# Fitting a nanobody to the helical face of a DUF4911 protein

A helical surface that mixes aromatic rings with charged side chains poses a double problem: a binder must cover the rings closely without stranding charges away from water. The target here is a DUF4911 domain-containing protein from Saganbacteria, and the binder is a nanobody.

Target: MKNSIDYYIKVPAKDIHFWCPFFEAFEGMLVLRTPNPPEGEIGILHISVSPDFKEQFEGEVKKHGLEFTNI

Starting nanobody: EVQLVESGGGLVQPGGSLRLSCAASGRPISTYSVGWFRQAPGQEREFVALISSSGDRTDYSDSAKGRFTISRDNAKNTVYLQMNSLKPEDTGVYFCAAAGYDDGNRVYWGQGTQVTVSS

In silico complex, binder last:
């Protein structure tokens, strides 16, 4: 997938077991890249999203109370 | 805040069936995406099944496909995991977890229910 949009989401490290399979369920619309190791109590999800899925993806993130981060 | 309590675990012979329940209180389960996870001693917690908040998306691990069914009954505020054709490899503590709208990035985890598949 060329021209994908990269997003970074901070989540509590204890919740990574939930979020990884949650996002992987959107197979074909996004790619979950290897999650960063926890930085203390915080994990970072790196997700590359198809442009066609951008609005749906951002809606799902907001619906679940998640916030994007720039780094 | 939502509280989750799992029930329905037990001892079953290989090939048998169990239905796990994840009963929610405090908030409607319909506002959450809910997953089932399992953990054997000395292993990491493993994804089993997920149902989206809308209820129109379900997903299963490879080991669960064809044998397990996740469902939701909003009137009973409960999410179920129907487990058929159970194998010794399915033994572990089963947890439900919920994440949803307006709770920040919180995931709520239940206490777990033990499932043992043994002859």
């Amino acid at each position: 997938m060329k021209n994908s949009i990269d997003y970074y989401i901070k989540v509590p490290a204890k919740d990574i077991h939930f979020w990884c399979p949650f996002f992987e369920a959107f197979e074909g619309m996004l790619v979950l890249r290897t999650p960063n190791p926890p930085e203390g109590e915080i994990g970072i999800l790196h997700i590359s999203v198809s442009p066609d899925f951008k609005e749906q993806f951002e809606g799902e993130v907001k619906k679940h109370g998640l916030e994007f981060t720039n780094i | 805040e939502v509280q989750l309590v799992e029930s329905g675990g037990g001892l079953v012979q290989p090939g048998g069936s169990l239905r796990l329940s994840c009963a929610a209180s405090g908030r409607p389960i319909s506002t959450y995406s809910v997953g089932w996870f399992r953990q054997a001693p000395g292993q990491e917690r493993e994804f089993v099944a997920l149902i989206s908040s809308s209820g129109d998306r379900t997903d299963y691990s490879d080991s669960a496909k064809g044998r397990f069914t996740i469902s939701r009954d909003n009137a009973k505020n409960t999410v179920y995991l129907q487990m058929n054709s159970l194998k010794p490899e399915d033994t572990g503590v089963y947890f439900c977890a919920a994440a949803g709208y307006d709770d920040g990035n919180r995931v709520y985890w239940g206490q777990g229910t033990q499932v043992t598949v043994s002859s």

All structures and outcomes are computed predictions of binding, not measurements. Numbering runs sequentially along each chain, rather than by an antibody scheme. Each round modifies the incumbent, the best design so far, which is replaced only when a variant scores above it.

## Round 1: A97->I

Binder A97, at the base of CDR3, rests against target F18. With isoleucine there, the design scores below the incumbent. No reliable pose emerges, but the branched side chain probably needs more room than the ring leaves.

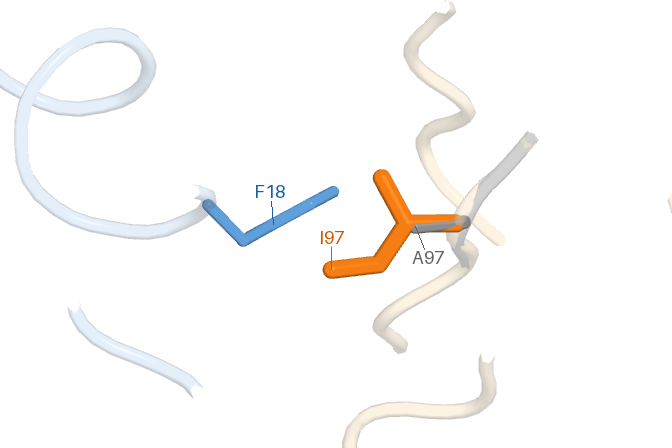
A97->I beside target F18, overlaid on the incumbent's pose, with the old side chain gray, the new one orange and the target blue. The close-ups each come from a single predicted structure, whose polar contacts are dashed; the text follows the consensus of the predictions, so the two can differ.

## Round 2: Y101->P

In CDR3, Y101 lies against target K63, and their backbones share a hydrogen bond. Proline scores above tyrosine and is carried forward. P101 loses that bond and only grazes target K63, H64 and G65. Contacts do not explain the gain; proline may restrict the loop to a favorable shape.

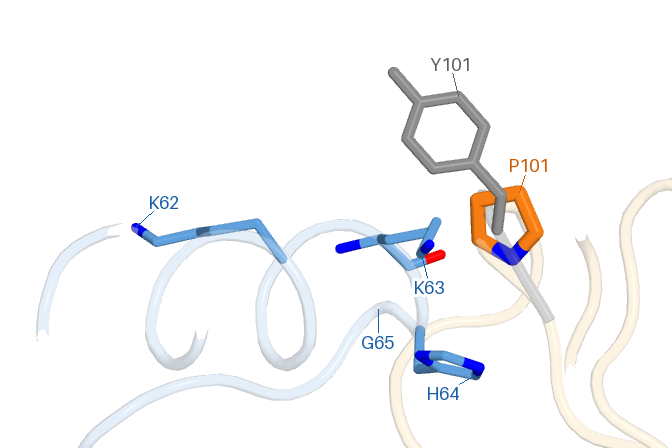
Y101->P beside target K62, K63, H64 and G65.

## Round 3: S52->N, R57->H, N105->D

In CDR2, S52 has no steady partner and R57 leans on target F26. CDR3's N105 contacts target P12 and L66 and hydrogen-bonds to the K10 backbone. The combination scores below the incumbent.

N52 remains unengaged, H57 merely brushes target A25 and M29, and D105 keeps target P12 while forming a backbone bond with H64. Binder S33 loses its hydrogen bond to that histidine. Reduced packing may contribute, though no substitution is isolated.

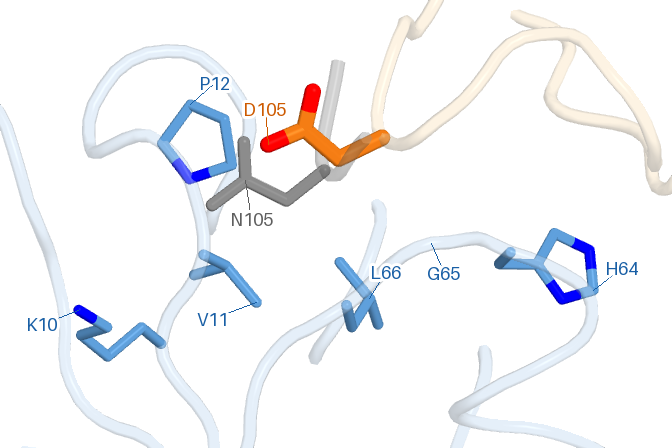
N105->D near target K10, P12, H64 and L66.

## Round 4: V107->Y

V107 in CDR3 nestles against target D15, F18 and W19, with a backbone hydrogen bond to D15. Tyrosine scores far below valine. The model cannot place the variant confidently, suggesting that this niche is too small for another ring.

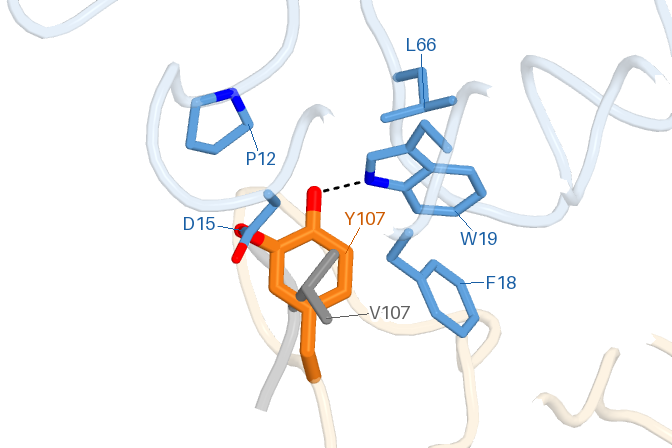
V107->Y among target D15, F18 and W19.

## Round 5: P101->F, N105->D, V107->T

Binder P101 skims target K63 to G65, N105 meets target K10, P12 and L66, and V107 covers target D15, F18 and W19. This set scores far below the incumbent and yields no dependable pose. Losing proline's rigidity or putting a hydroxyl beside the aromatic rings could be responsible.

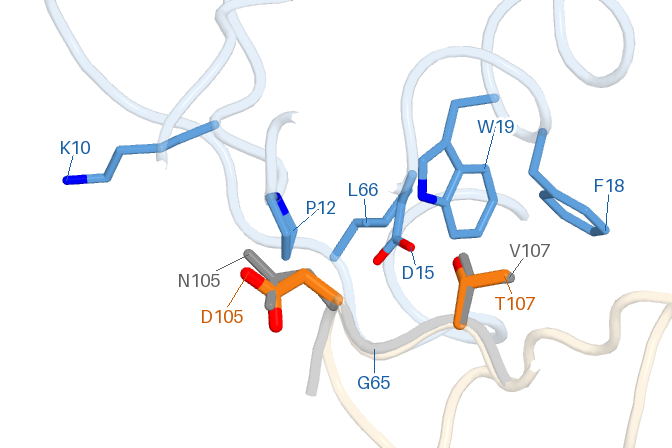
N105->D and V107->T, overlaid on the incumbent's pose, near target P12, D15, F18 and W19.

## Round 6: S33->G, L50->K

S33 in CDR1 and L50 in CDR2 both touch target F22, and the serine also hydrogen-bonds to target H64. The pair scores far below the incumbent, with its placement uncertain. Glycine removes a hydroxyl and lysine brings charge to a nonpolar contact, so either could do harm.

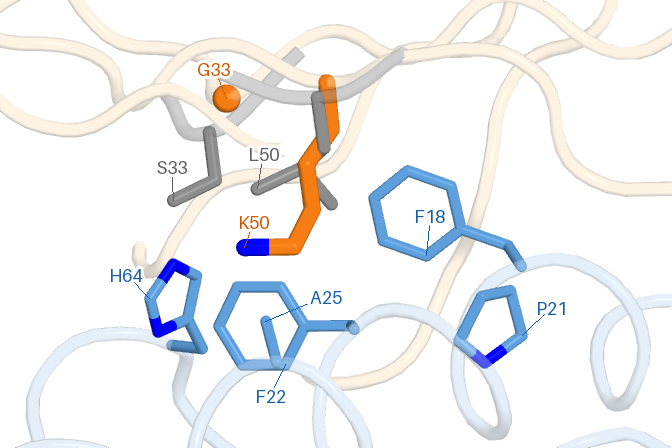
S33->G and L50->K around target F18, F22 and H64.

## Round 7: S33->A, G35->A, R106->L

Binder S33 engages target F22 and H64, while binder G35 and R106 lightly touch target F18 and D15, respectively. Together the substitutions score far below the incumbent. Without a trustworthy pose, the cause is conjecture: perhaps the missing serine hydroxyl, or a new methyl crowding target F18.

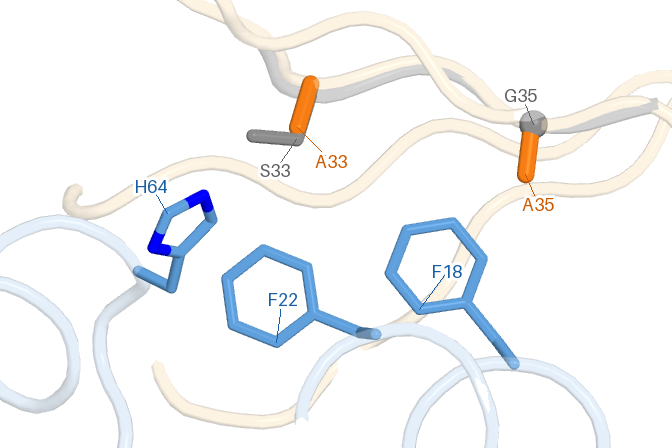
S33->A and G35->A, overlaid on the incumbent's pose, with target F18, F22 and H64.

## Round 8: P101->L, G104->L, N105->L

Binder P101 and G104 graze the target around H64 and G65, and binder N105 reaches target K10, P12 and L66. The leucine variant scores far below the incumbent. No convincing complex results, possibly because the loop depends on the distinctive backbone geometries of proline, glycine and asparagine.

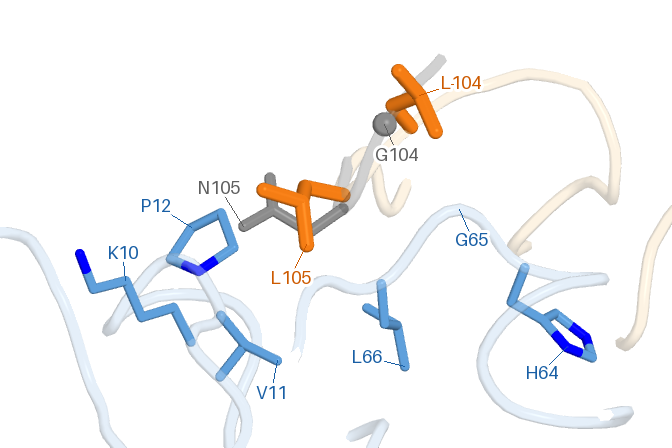
G104->L and N105->L near target P12, H64, G65 and L66.

## Round 9: G100->D, P101->S

Both CDR3 residues make glancing contact with target K63 and H64. Their replacements score below the incumbent.

D100 skims target H64, S101 settles against target K63, and binder R57 gains a hydrogen bond to the target F22 backbone. However, binder S33, F37 and W109 lose packing on target F22, P21 and F18, respectively. A reshaped loop may loosen the central interface.

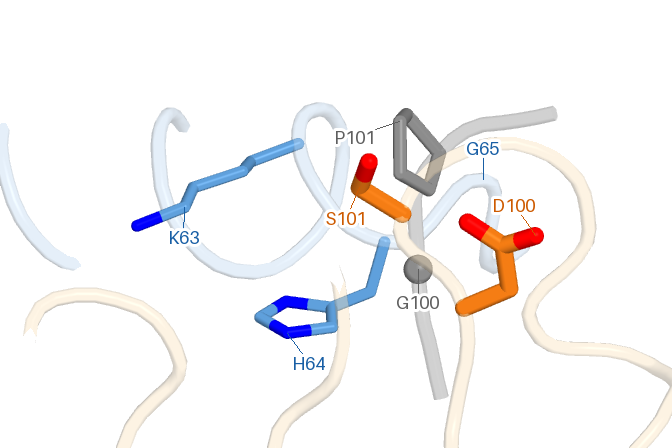
G100->D and P101->S beside target K63, H64 and G65.

## Round 10: V107->I

Binder V107 sits against target D15, F18 and W19, and isoleucine adds one carbon. The variant scores about level with the incumbent, so valine stays.

I107 keeps the same neighbors without the backbone hydrogen bond. Binder L50 and R57 gain packing, framework F37 and W109 lose some, and binder D59 comes near the like-charged target E24. These changes may roughly cancel.

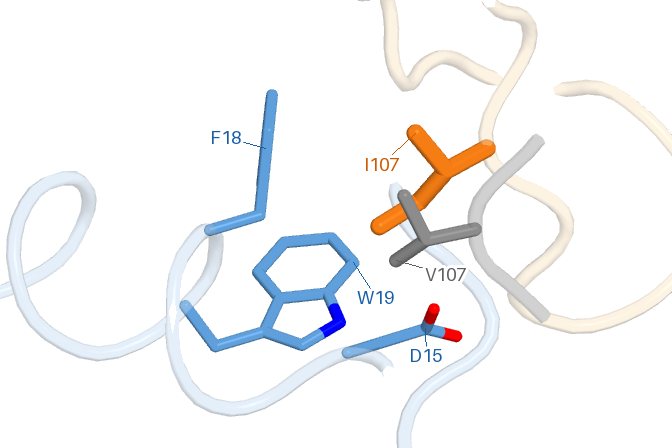
V107->I with target D15, F18 and W19.

## Round 11: V34->F, V107->T

V34 in CDR1 has no stable target contact, whereas V107 occupies the niche at target D15, F18 and W19. The result scores below the incumbent.

F34 also finds no partner, but the pose shifts, taking T107 to target P21 and E24. Threonine may suit the aromatic niche poorly, or phenylalanine may disturb the nanobody's core.

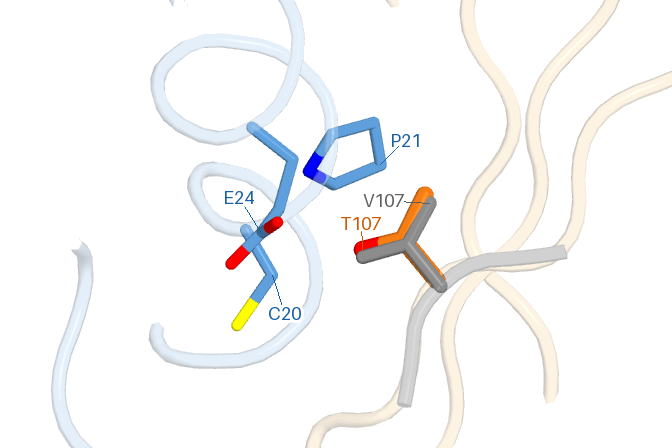
V107->T near target C20, P21 and E24, with the incumbent overlaid on the variant's pose.

## Round 12: R57->H, D59->R, V107->I

In CDR2, R57 contacts target F26 and D59 contacts target A25, while CDR3's V107 meets target D15, F18 and W19. This variant scores far above the incumbent, and all three substitutions are carried forward.

R59 lies along target P21, E24 and A25 and forms salt bridges with E24 and E27. H57 covers target A25, F26 and M29, and I107 keeps valine's neighbors. Reversing the charge beside the glutamates is the likeliest benefit, especially as isoleucine alone is neutral, but its effect is not separated from the histidine's.

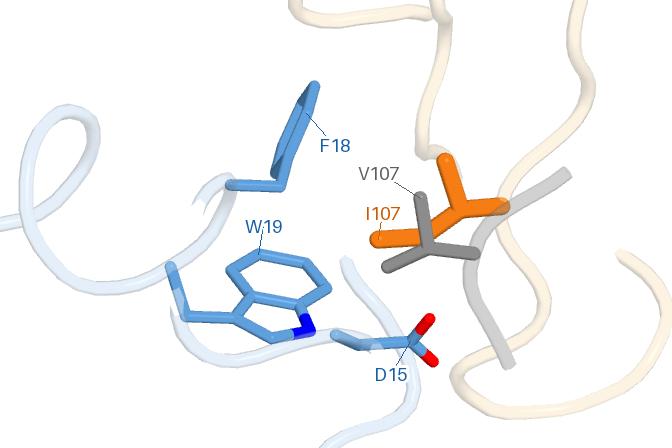
V107->I against target D15, F18 and W19.

## Round 13: G100->S, P101->E, I107->T

Binder G100 brushes target K63 to G65, P101 brushes target K63, and I107 presses on target D15, F18 and W19. The trio scores far below the new incumbent.

S100 stays peripheral, E101 gains packing and a backbone bond at target K63, and T107 hydrogen-bonds to target D15. Yet T107 gives up target W19, and binder N105 leaves target L66. The polar gains apparently fail to repay the lost nonpolar contact.

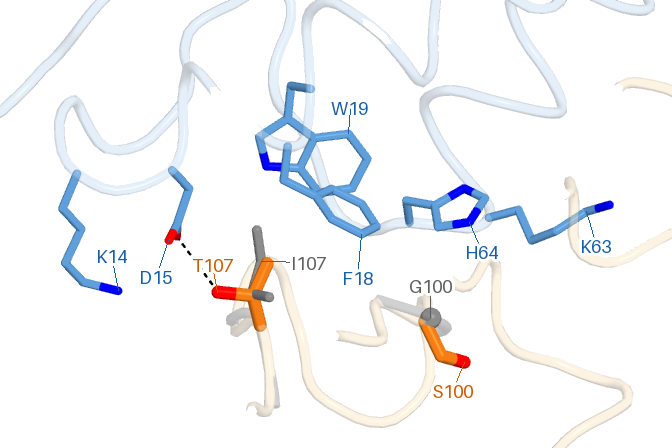
G100->S and I107->T with target D15, F18, W19, K63 and H64.

## Round 14: G100->S, N105->G, I107->A

Binder G100 borders target K63 to G65, N105 rests on target L66, and I107 spans target D15, F18 and W19. The changed design scores far below the incumbent.

S100 grazes target H64 and the G105 backbone bonds to target W19, but A107 reaches only target D15 and F18. Binder L50 and H57 also lose packing. The smaller side chains at 105 and 107 plausibly leave the interface underfilled.

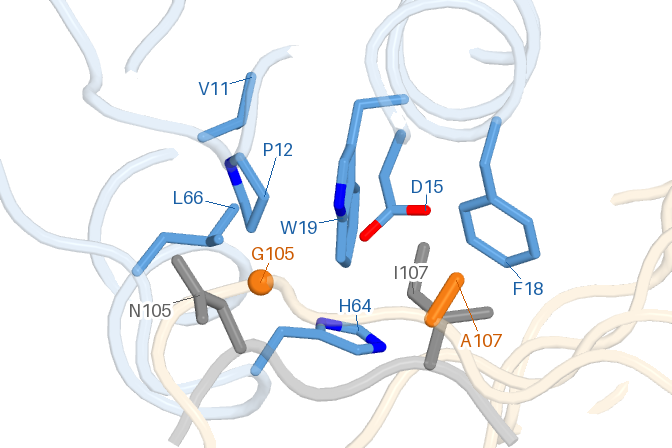
N105->G and I107->A near target D15, F18, W19 and L66.

## Round 15: S52->N, N105->D

Binder S52 lightly touches target F26, and binder N105 lies against target L66. The pair scores above the incumbent, and both are kept.

N52 skims target F26 and E60, D105 packs against target P12, and binder H57 gains a hydrogen bond to the target A25 backbone, which may explain the gain. Both substitutions accompany H57 in the unsuccessful round 3, so their value seems to depend on R59, I107 or both.

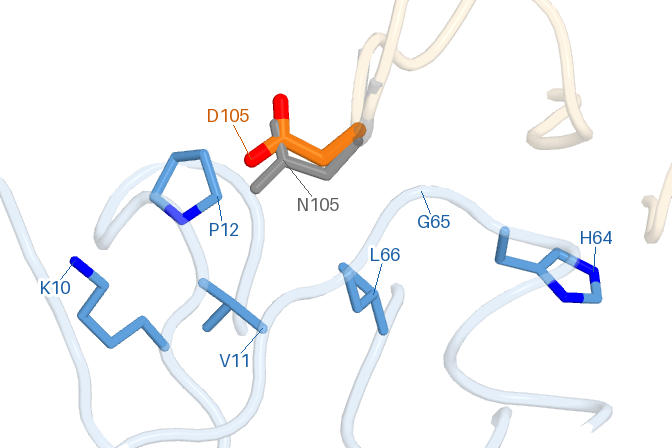
N105->D beside target K10, P12 and L66.

## Round 16: T58->F

T58 in CDR2 makes only marginal contact with target A25. Phenylalanine scores about the same and is not adopted. F58 is equally marginal, so its ring probably points away from the interface.

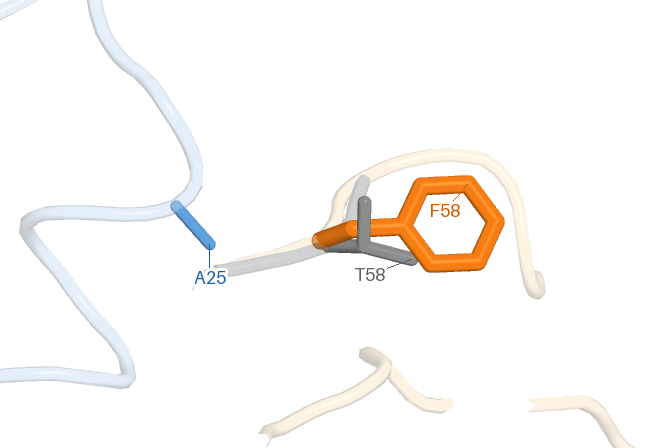
T58->F near target A25.

## Round 17: P101->W

Binder P101 just reaches target K63. With tryptophan, the design scores below the incumbent. W101 restores the packing and backbone bond that tyrosine makes with that lysine, supporting the inference that proline's effect on loop shape outweighs these contacts.

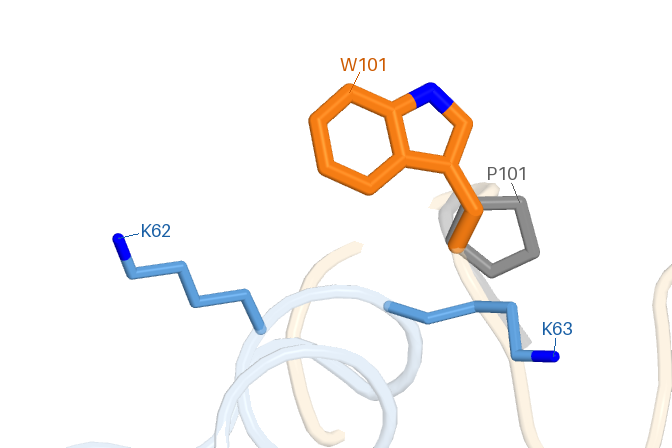
P101->W beside target K62 and K63.

## What the target wants from a binder

The best design comes from round 15 and scores far above the start, with a confidently predicted interface. It carries S52->N, R57->H, D59->R, Y101->P, N105->D and V107->I.

Final nanobody: EVQLVESGGGLVQPGGSLRLSCAASGRPISTYSVGWFRQAPGQEREFVALINSSGDHTRYSDSAKGRFTISRDNAKNTVYLQMNSLKPEDTGVYFCAAAGPDDGDRIYWGQGTQVTVSS

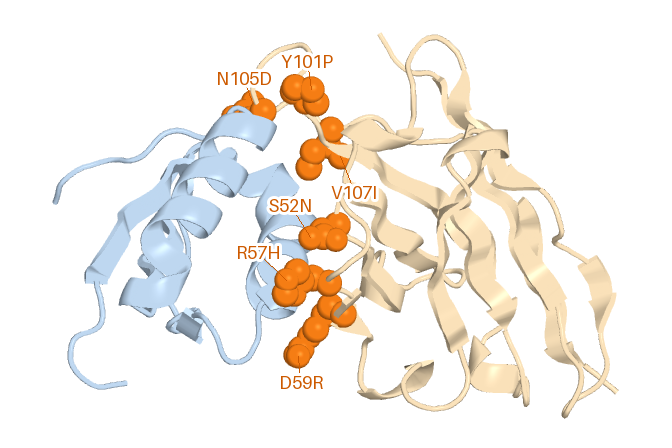
The final complex, with the target pale blue, the binder pale orange and side chains that differ from the start as orange spheres.

The predictions favor a close, nonpolar cover over target F18, W19, P21 and F22, supplied by binder F37, F47, L50, A97, A99 and I107. Position 97 prefers alanine to bulkier isoleucine. Position 107 suits valine or isoleucine; tyrosine does poorly, as does every combination containing threonine or alanine there.

Around this center, they favor arginine at binder position 59, facing target E24 and E27, together with histidine at binder position 57 over target A25, F26 and M29. Binder N52 and D105 help as a pair in that setting. Binder S33 appears worth keeping for its hydrogen bond to target H64, and proline at 101 is preferred to large aromatics.

The predictions discourage crowding target F18, trading nonpolar packing for hydrogen bonds, putting lysine at binder position 50, and replacing binder G35, G100 or G104, although the last three cautions rest on combined substitutions.